Mutating a nanobody against a bacterial DUF4313 protein

The target is a DUF4313 domain-containing protein from bacteria.

Target sequence: MKKHLEMESRFSGKVTLELEINSYMDNNRLYIGLVEVGGEYPEPFADLTVNISAPCPDYCGYVDTNNCPELEGFIEKHGLGEFTGLMGGSGFCSYPLYLFNPEKLREAAPEDMELFERTVMGITPERQKEERRAL

Starting nanobody, numbered sequentially along the chain: QLQLVETGGGLVKPGGSLRLSCVVSGFTVSDNFMAWVRQAPGKELEWVSSILGKFGLTYYEDSVKGRFTISTDNAKNTLYLQMSSLKPEDTAVYYCARENLYDSDDPYDHWGQGTQVTVSS

Structure prediction before any mutation:
Amino acid sequence: MKKHLEMESRFSGKVTLELEINSYMDNNRLYIGLVEVGGEYPEPFADLTVNISAPCPDYCGYVDTNNCPELEGFIEKHGLGEFTGLMGGSGFCSYPLYLFNPEKLREAAPEDMELFERTVMGITPERQKEERRAL
Amino acid sequence: QLQLVETGGGLVKPGGSLRLSCVVSGFTVSDNFMAWVRQAPGKELEWVSSILGKFGLTYYEDSVKGRFTISTDNAKNTLYLQMSSLKPEDTAVYYCARENLYDSDDPYDHWGQGTQVTVSS
Repeated sequence: MKKHLEMESRFSGKVTLELEINSYMDNNRLYIGLVEVGGEYPEPFADLTVNISAPCPDYCGYVDTNNCPELEGFIEKHGLGEFTGLMGGSGFCSYPLYLFNPEKLREAAPEDMELFERTVMGITPERQKEERRAL
Repeated sequence: QLQLVETGGGLVKPGGSLRLSCVVSGFTVSDNFMAWVRQAPGKELEWVSSILGKFGLTYYEDSVKGRFTISTDNAKNTLYLQMSSLKPEDTAVYYCARENLYDSDDPYDHWGQGTQVTVSS
């Protein structure tokens, strides 16, 4: 069951959102979208991430602040990730690079994250044991 | 003026260890994605490892995982690559580089001169 996450939208006031987590088709990077819930049916609200050519490590994402400046506040409010201090660019636009918290993403969208981690990132039970041992 | 200077290369037998250093001036190492990239004779550049030191985020190419450790020292503004269990396939010139986060044909915007690592019986 996806978590309901509230955001104060400059256009719509308070909105209730769910995360949609998937991968970008061309490079398999983390995609996070926002879906507005509470009406008759869910409606796309915004893309949280943007897919630019700059380097983007695992569990990181460039945040689409050019289209929705409130996204940084939303990420911070819900503990979804942390600003790295780095900006990446595409054309005339710059985007903040965030390190997302996988535990918080799994809490918010457990089925989406399980599929993303298993199929896109190659995380299997055996690989997960190895990573935990290294920590 | 940005400057990256690698040291620590040399000749080592298989199974041996080396520590590469990259002293950086002109920017703060731990505030940037830094990388080690290598080029064996007659081959293309190959990414080895990257680090964002501020967050302790480290990434490794599969063939070096468990053998190489990337790290930074903020006080010395220096990037390191600790290499162990070295193999002849690791023979290459190793470069310290800063990852480019903006649109470019070049994935790295600043490079060092490189340091030669030779792994040979």

Every structure here is predicted, and every binding outcome is computed from those structures rather than measured.

1. The first mutant carries L57->E in the nanobody's CDR2, where the leucine rests against target L99. Predicted affinity falls sharply relative to the starting design, which remains the incumbent. The mutant cannot be placed reliably on the target. A likely reason is that a charged glutamate is costly to bury against a leucine, which offers nothing to replace the water it loses.

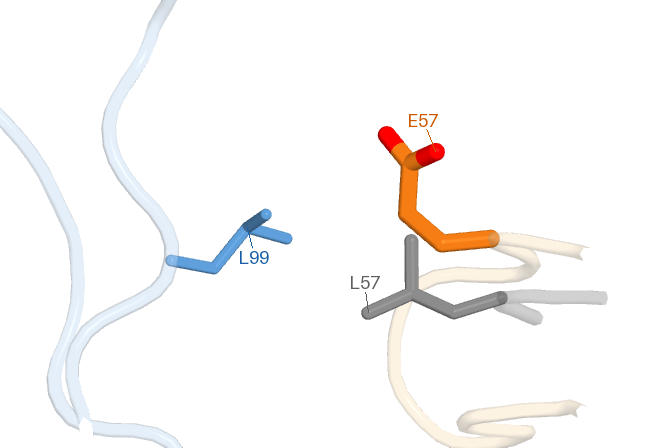
L57->E beside target L99, with the old side chain in gray, the new one in orange and the target residue in blue. Here and below, any dashes link polar atoms that lie close in one sampled model; the text goes by what most predictions agree on, which may be fewer bonds.

2. Also in CDR2, F55->L replaces a ring that lies against target E82, T84 and L99. The mutation is predicted to be neutral and is not kept. Of those partners, leucine retains only T84, the nanobody shifts, and its D103 loses a hydrogen bond to target S53. A smaller hydrophobic side chain apparently suffices here.

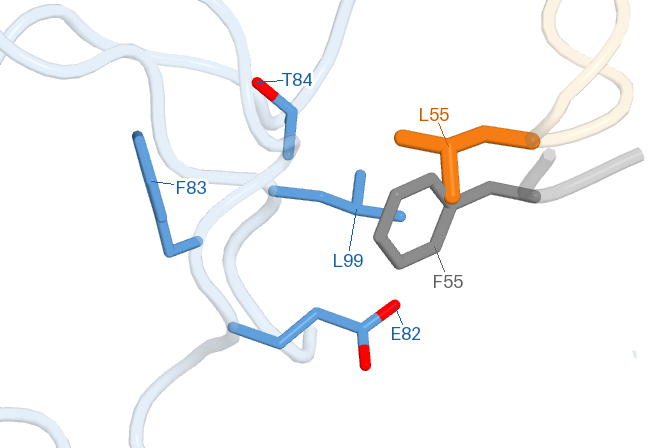
F55->L with target E82, F83, T84 and L99.

3. This mutant pairs F33->T in CDR1 with N100->D in CDR3. F33 sits against target P57, L86 and L97, while N100 only grazes target P55. The pair is computed to be strongly unfavorable, and no dependable binding arrangement emerges. Threonine may cover the hydrophobic patch too poorly, although this mutant cannot separate that effect from the added charge.

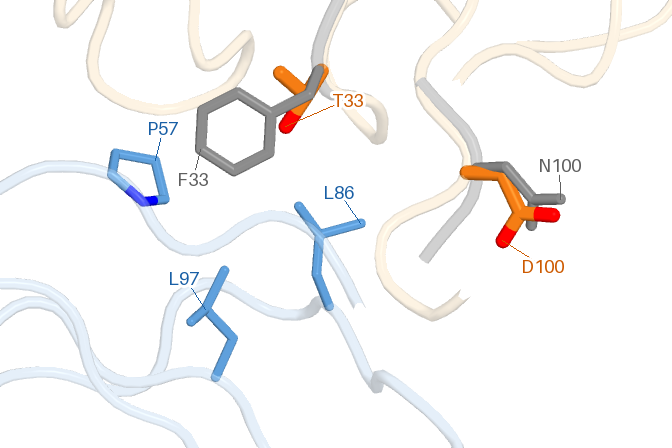
F33->T and N100->D, laid onto the incumbent's pose, with target P57, L86 and L97.

4. F33->R puts a long, positively charged side chain where the ring meets target P57, L86 and L97. Predicted binding is greatly reduced, and the modelled complex is too uncertain to read contacts from. Arginine has plenty of bulk, so the trouble is probably its charge among nonpolar neighbors.

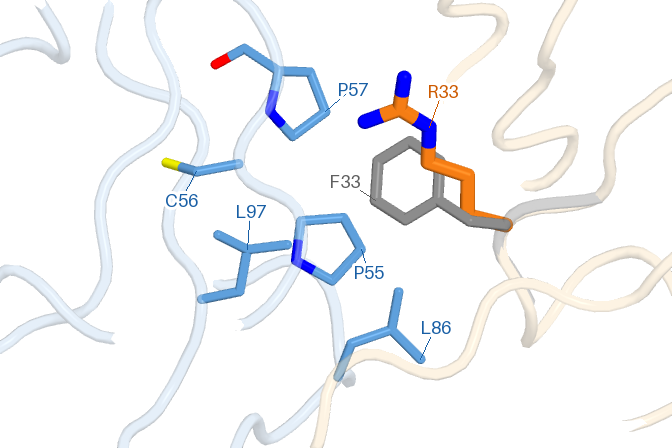
F33->R, laid onto the incumbent's pose, with target P55, C56, P57, L86 and L97.

5. Next come F55->V and D103->S together. F55 touches target E82, T84 and L99, while D103 in CDR3 hydrogen-bonds to target S53 and, backbone to backbone, to target G89. The predicted effect is negative, with no trustworthy placement of the nanobody. Valine may be too short, or serine a poor substitute for aspartate; either mutation could be responsible.

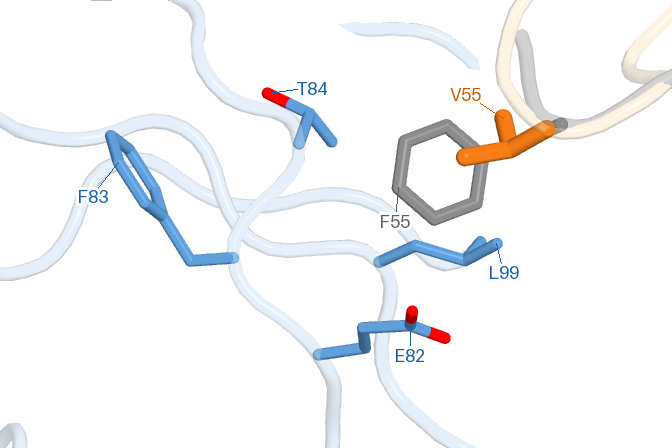
F55->V, laid onto the incumbent's pose, with target E82, F83, T84 and L99.

6. F55->Y adds a hydroxyl to the ring beside target E82, T84 and L99. It comes with Y102->R, replacing a CDR3 tyrosine that lies over target G88 and G89 and hydrogen-bonds to target S94. Predicted affinity falls steeply, and the binding geometry is unresolved. Burying the new hydroxyl or the new charge could be costly, but neither is tested alone.

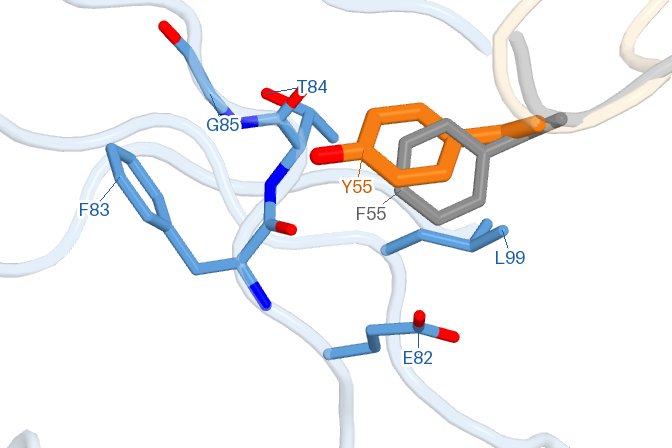
F55->Y, laid onto the incumbent's pose, with target E82, F83, T84, G85 and L99.

7. Y102->D swaps the tyrosine that contacts target G88, G89 and S94 for a short, acidic residue. Predicted binding is essentially unchanged, so the incumbent stays. The aspartate merely brushes target G89, which suggests that the tyrosine's packing and hydrogen bond bring little net benefit in this design.

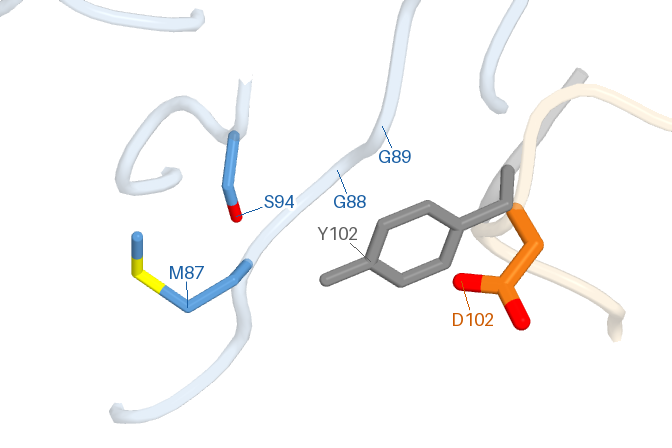
Y102->D with target M87, G88, G89 and S94.

8. F33->S and L101->H change two residues that share target L86. F33 also meets target P57 and L97, while L101 in CDR3 touches target P55 and forms a backbone hydrogen bond with target G89. The combination is predicted to be highly deleterious, leaving no credible model of the complex. Making both side chains more polar plausibly deprives the target's hydrophobic patch of suitable partners.

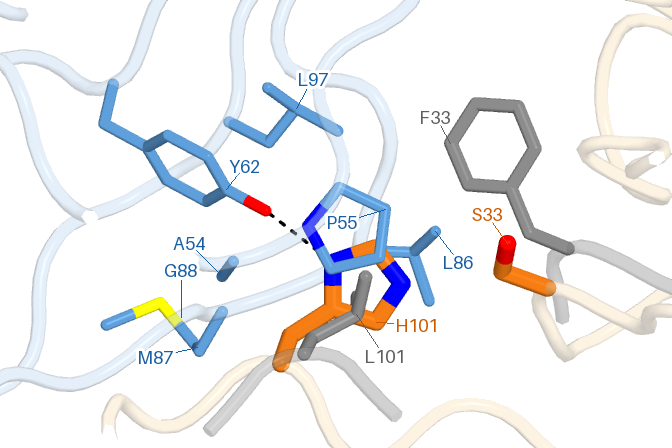
L101->H and F33->S with target P55, Y62, L86, L97 and their neighbors.

9. Here F55->R accompanies Y102->N, removing one ring from target E82, T84 and L99 and another from target G88, G89 and S94. The predicted effect is strongly negative, and the nanobody's position is uncertain. Since binder position 102 tolerates aspartate, suspicion falls on arginine near target L99, despite the acidic E82 alongside, but the pair does not prove it.

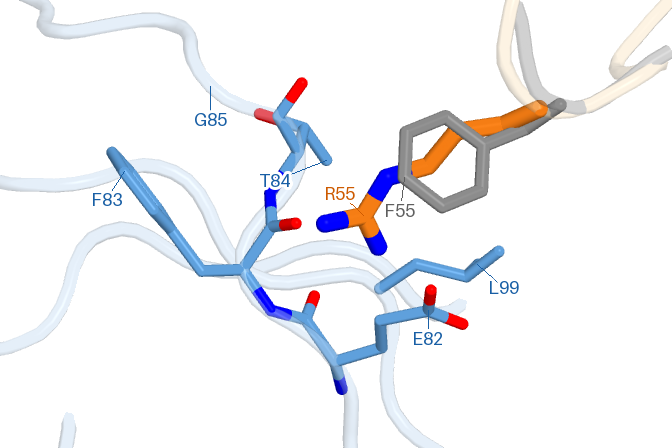
F55->R, laid onto the incumbent's pose, with target E82, F83, T84, G85 and L99.

10. F33->T now appears alone, again replacing the ring against target P57, L86 and L97. It is computed to be very unfavorable, with no reliable pose. Threonine is therefore enough to cause a large predicted loss without N100->D. Taken with the arginine result, this suggests that binder position 33 needs a substantial nonpolar side chain.

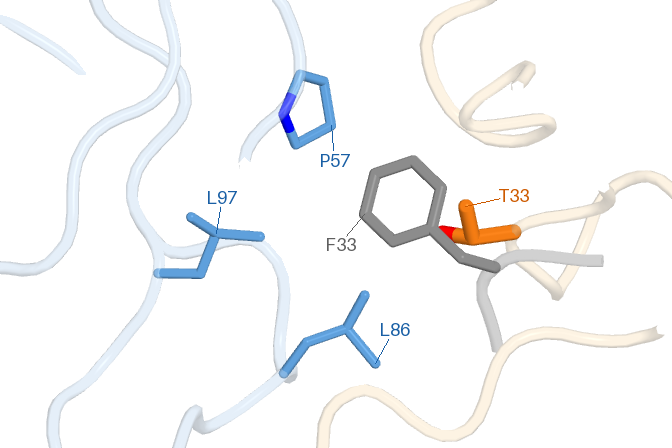
F33->T with target P57, L86 and L97.

11. Two CDR1 neighbors change together, N32->F and F33->L. The asparagine makes only glancing contact with target L86, while the phenylalanine spans target P57, L86 and L97. Predicted affinity rises sharply, and this mutant becomes the incumbent. F32 now settles against target L86 and L33 against target P57, although binder D103 loses its hydrogen bond to target S53. Two hydrophobic side chains may cover this surface better than one ring does, but the credit belongs to the pair.

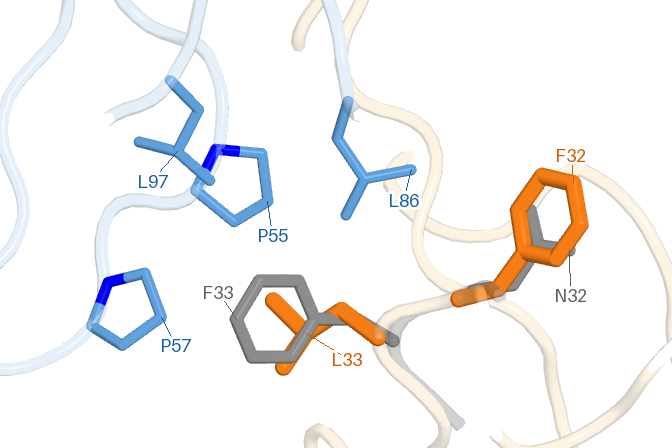
N32->F and F33->L with target P55, P57, L86 and L97.

12. On the new incumbent, L101->F enlarges the residue that touches target P55 and L86 and shares a backbone hydrogen bond with target G89. Predicted binding is reduced, and the mutant is set aside. The ring keeps those contacts and adds target Y62, G88 and L97. However, the nanobody shifts, and its Y102 no longer lies against target M87, G88 and G89. The adjacent rings may be competing for room.

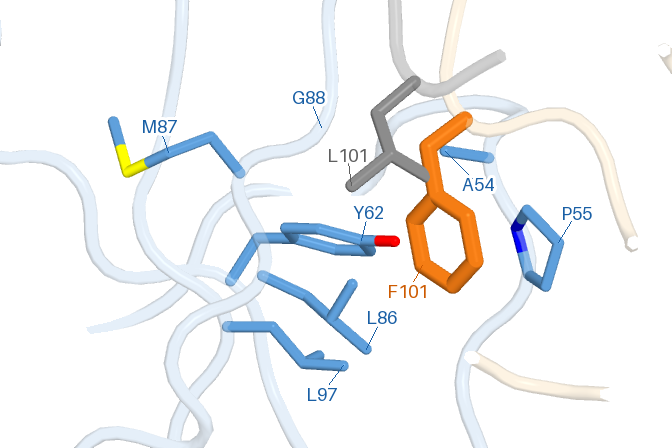
L101->F with target A54, P55, Y62, L86, M87, G88 and L97.

13. L101->F is now combined with Y102->D. In the incumbent, L101 contacts target P55, L86 and G89, while Y102 covers target M87, G88 and G89 and hydrogen-bonds to target S94. The pair is predicted to be beneficial, and both mutations are carried forward. F101 keeps leucine's contacts and reaches target Y62 and G88, D102 just skims target G89, and binder D103 gains a hydrogen bond to the backbone of target G91. Only the aspartate distinguishes this from mutant 12, so a smaller neighbor plausibly lets the new ring fit.

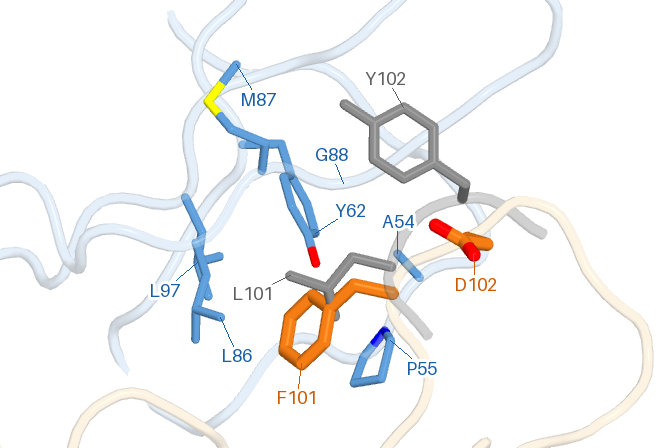
L101->F and Y102->D with target P55, Y62, L86, G88 and their neighbors.

14. In CDR2, Y59->K replaces a tyrosine that leans on target P57 and D58 and hydrogen-bonds to the D58 backbone. Predicted binding is improved, giving a new incumbent. Lysine forms a salt bridge with target D58, and binder L33 and E99 both gain contact with target P55. Matching the charge of this loop residue appears more useful than laying a ring against it.

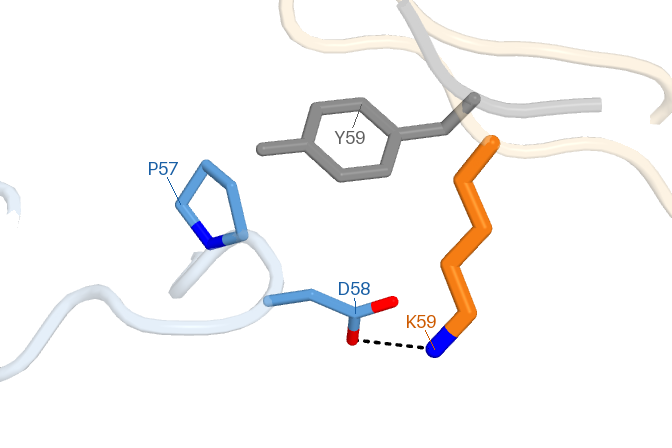
Y59->K with target P57 and D58.

15. L33->F restores the original CDR1 ring, alongside E99->Y in CDR3. L33 touches target P55 and P57, and E99 also meets target P55. The result is computed to be strongly unfavorable, so neither is kept. Both rings retain their predecessors' partners, but binder F101 loses contact with target Y62 and G88. Extra bulk around target P55 may displace it, though the two mutations' shares are unknown.

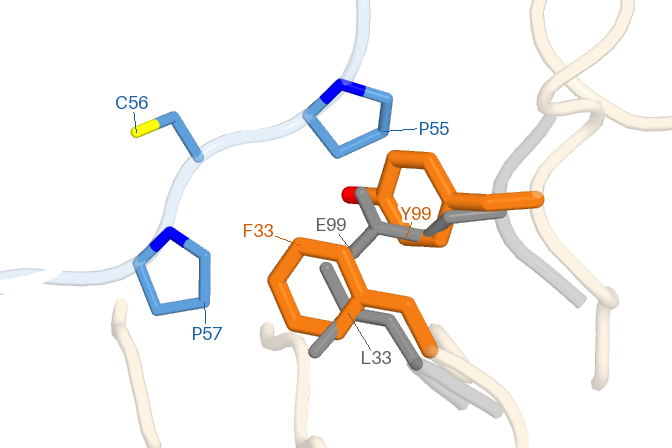
L33->F and E99->Y with target P55, C56 and P57.

16. L33->Y changes only the leucine against target P55 and P57. Predicted affinity falls, and the incumbent stands. Tyrosine reaches both prolines, while binder F101 loses contact with target M87. That modest difference does not fully explain the result; with F32 and F101 in place, tyrosine may be too large or too polar.

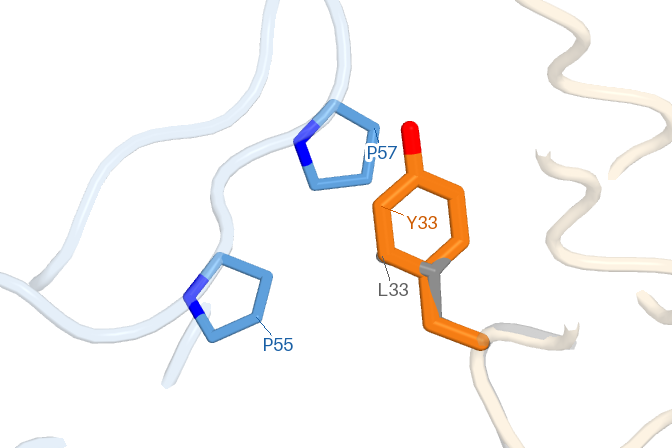
L33->Y with target P55 and P57.

The best design overall is mutant 14, carrying N32->F, F33->L, Y59->K, L101->F and Y102->D. Its predicted binding is greatly improved over the start, and its interface is modelled with confidence.

Final sequence: QLQLVETGGGLVKPGGSLRLSCVVSGFTVSDFLMAWVRQAPGKELEWVSSILGKFGLTKYEDSVKGRFTISTDNAKNTLYLQMSSLKPEDTAVYYCARENFDDSDDPYDHWGQGTQVTVSS

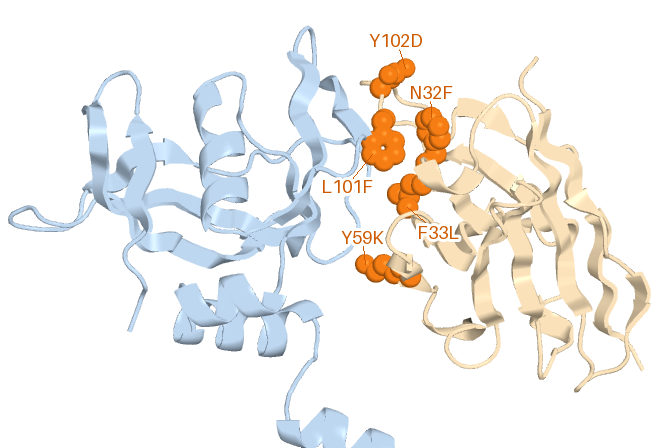
The final complex, with the target in pale blue, the nanobody in pale orange and side chains that differ from the start as orange spheres.

For this target, the predictions favor well-fitted hydrophobic cover over its P55, P57 and L86. Binder F32 meets the leucine, L33 meets both prolines, and F101 spans target P55, Y62, L86, M87 and G88. That last ring is favored with a short aspartate at binder position 102, but not with tyrosine. Binder L52, F55 and L57 extend the nonpolar cover across target T84 and L99, with leucine tolerated at position 55.

The favored polar contacts are a salt bridge from binder K59 to target D58, a backbone hydrogen bond between binder F101 and target G89, and a hydrogen bond from binder D103 to the backbone of target G91.

The predictions argue against glutamate at binder position 57 and against small polar or positively charged residues at 33. Once F32 and F101 are present, they also disfavor tyrosine at 33, or rings at 33 and 99 together. A larger side chain seems to help only when its neighbors leave it room.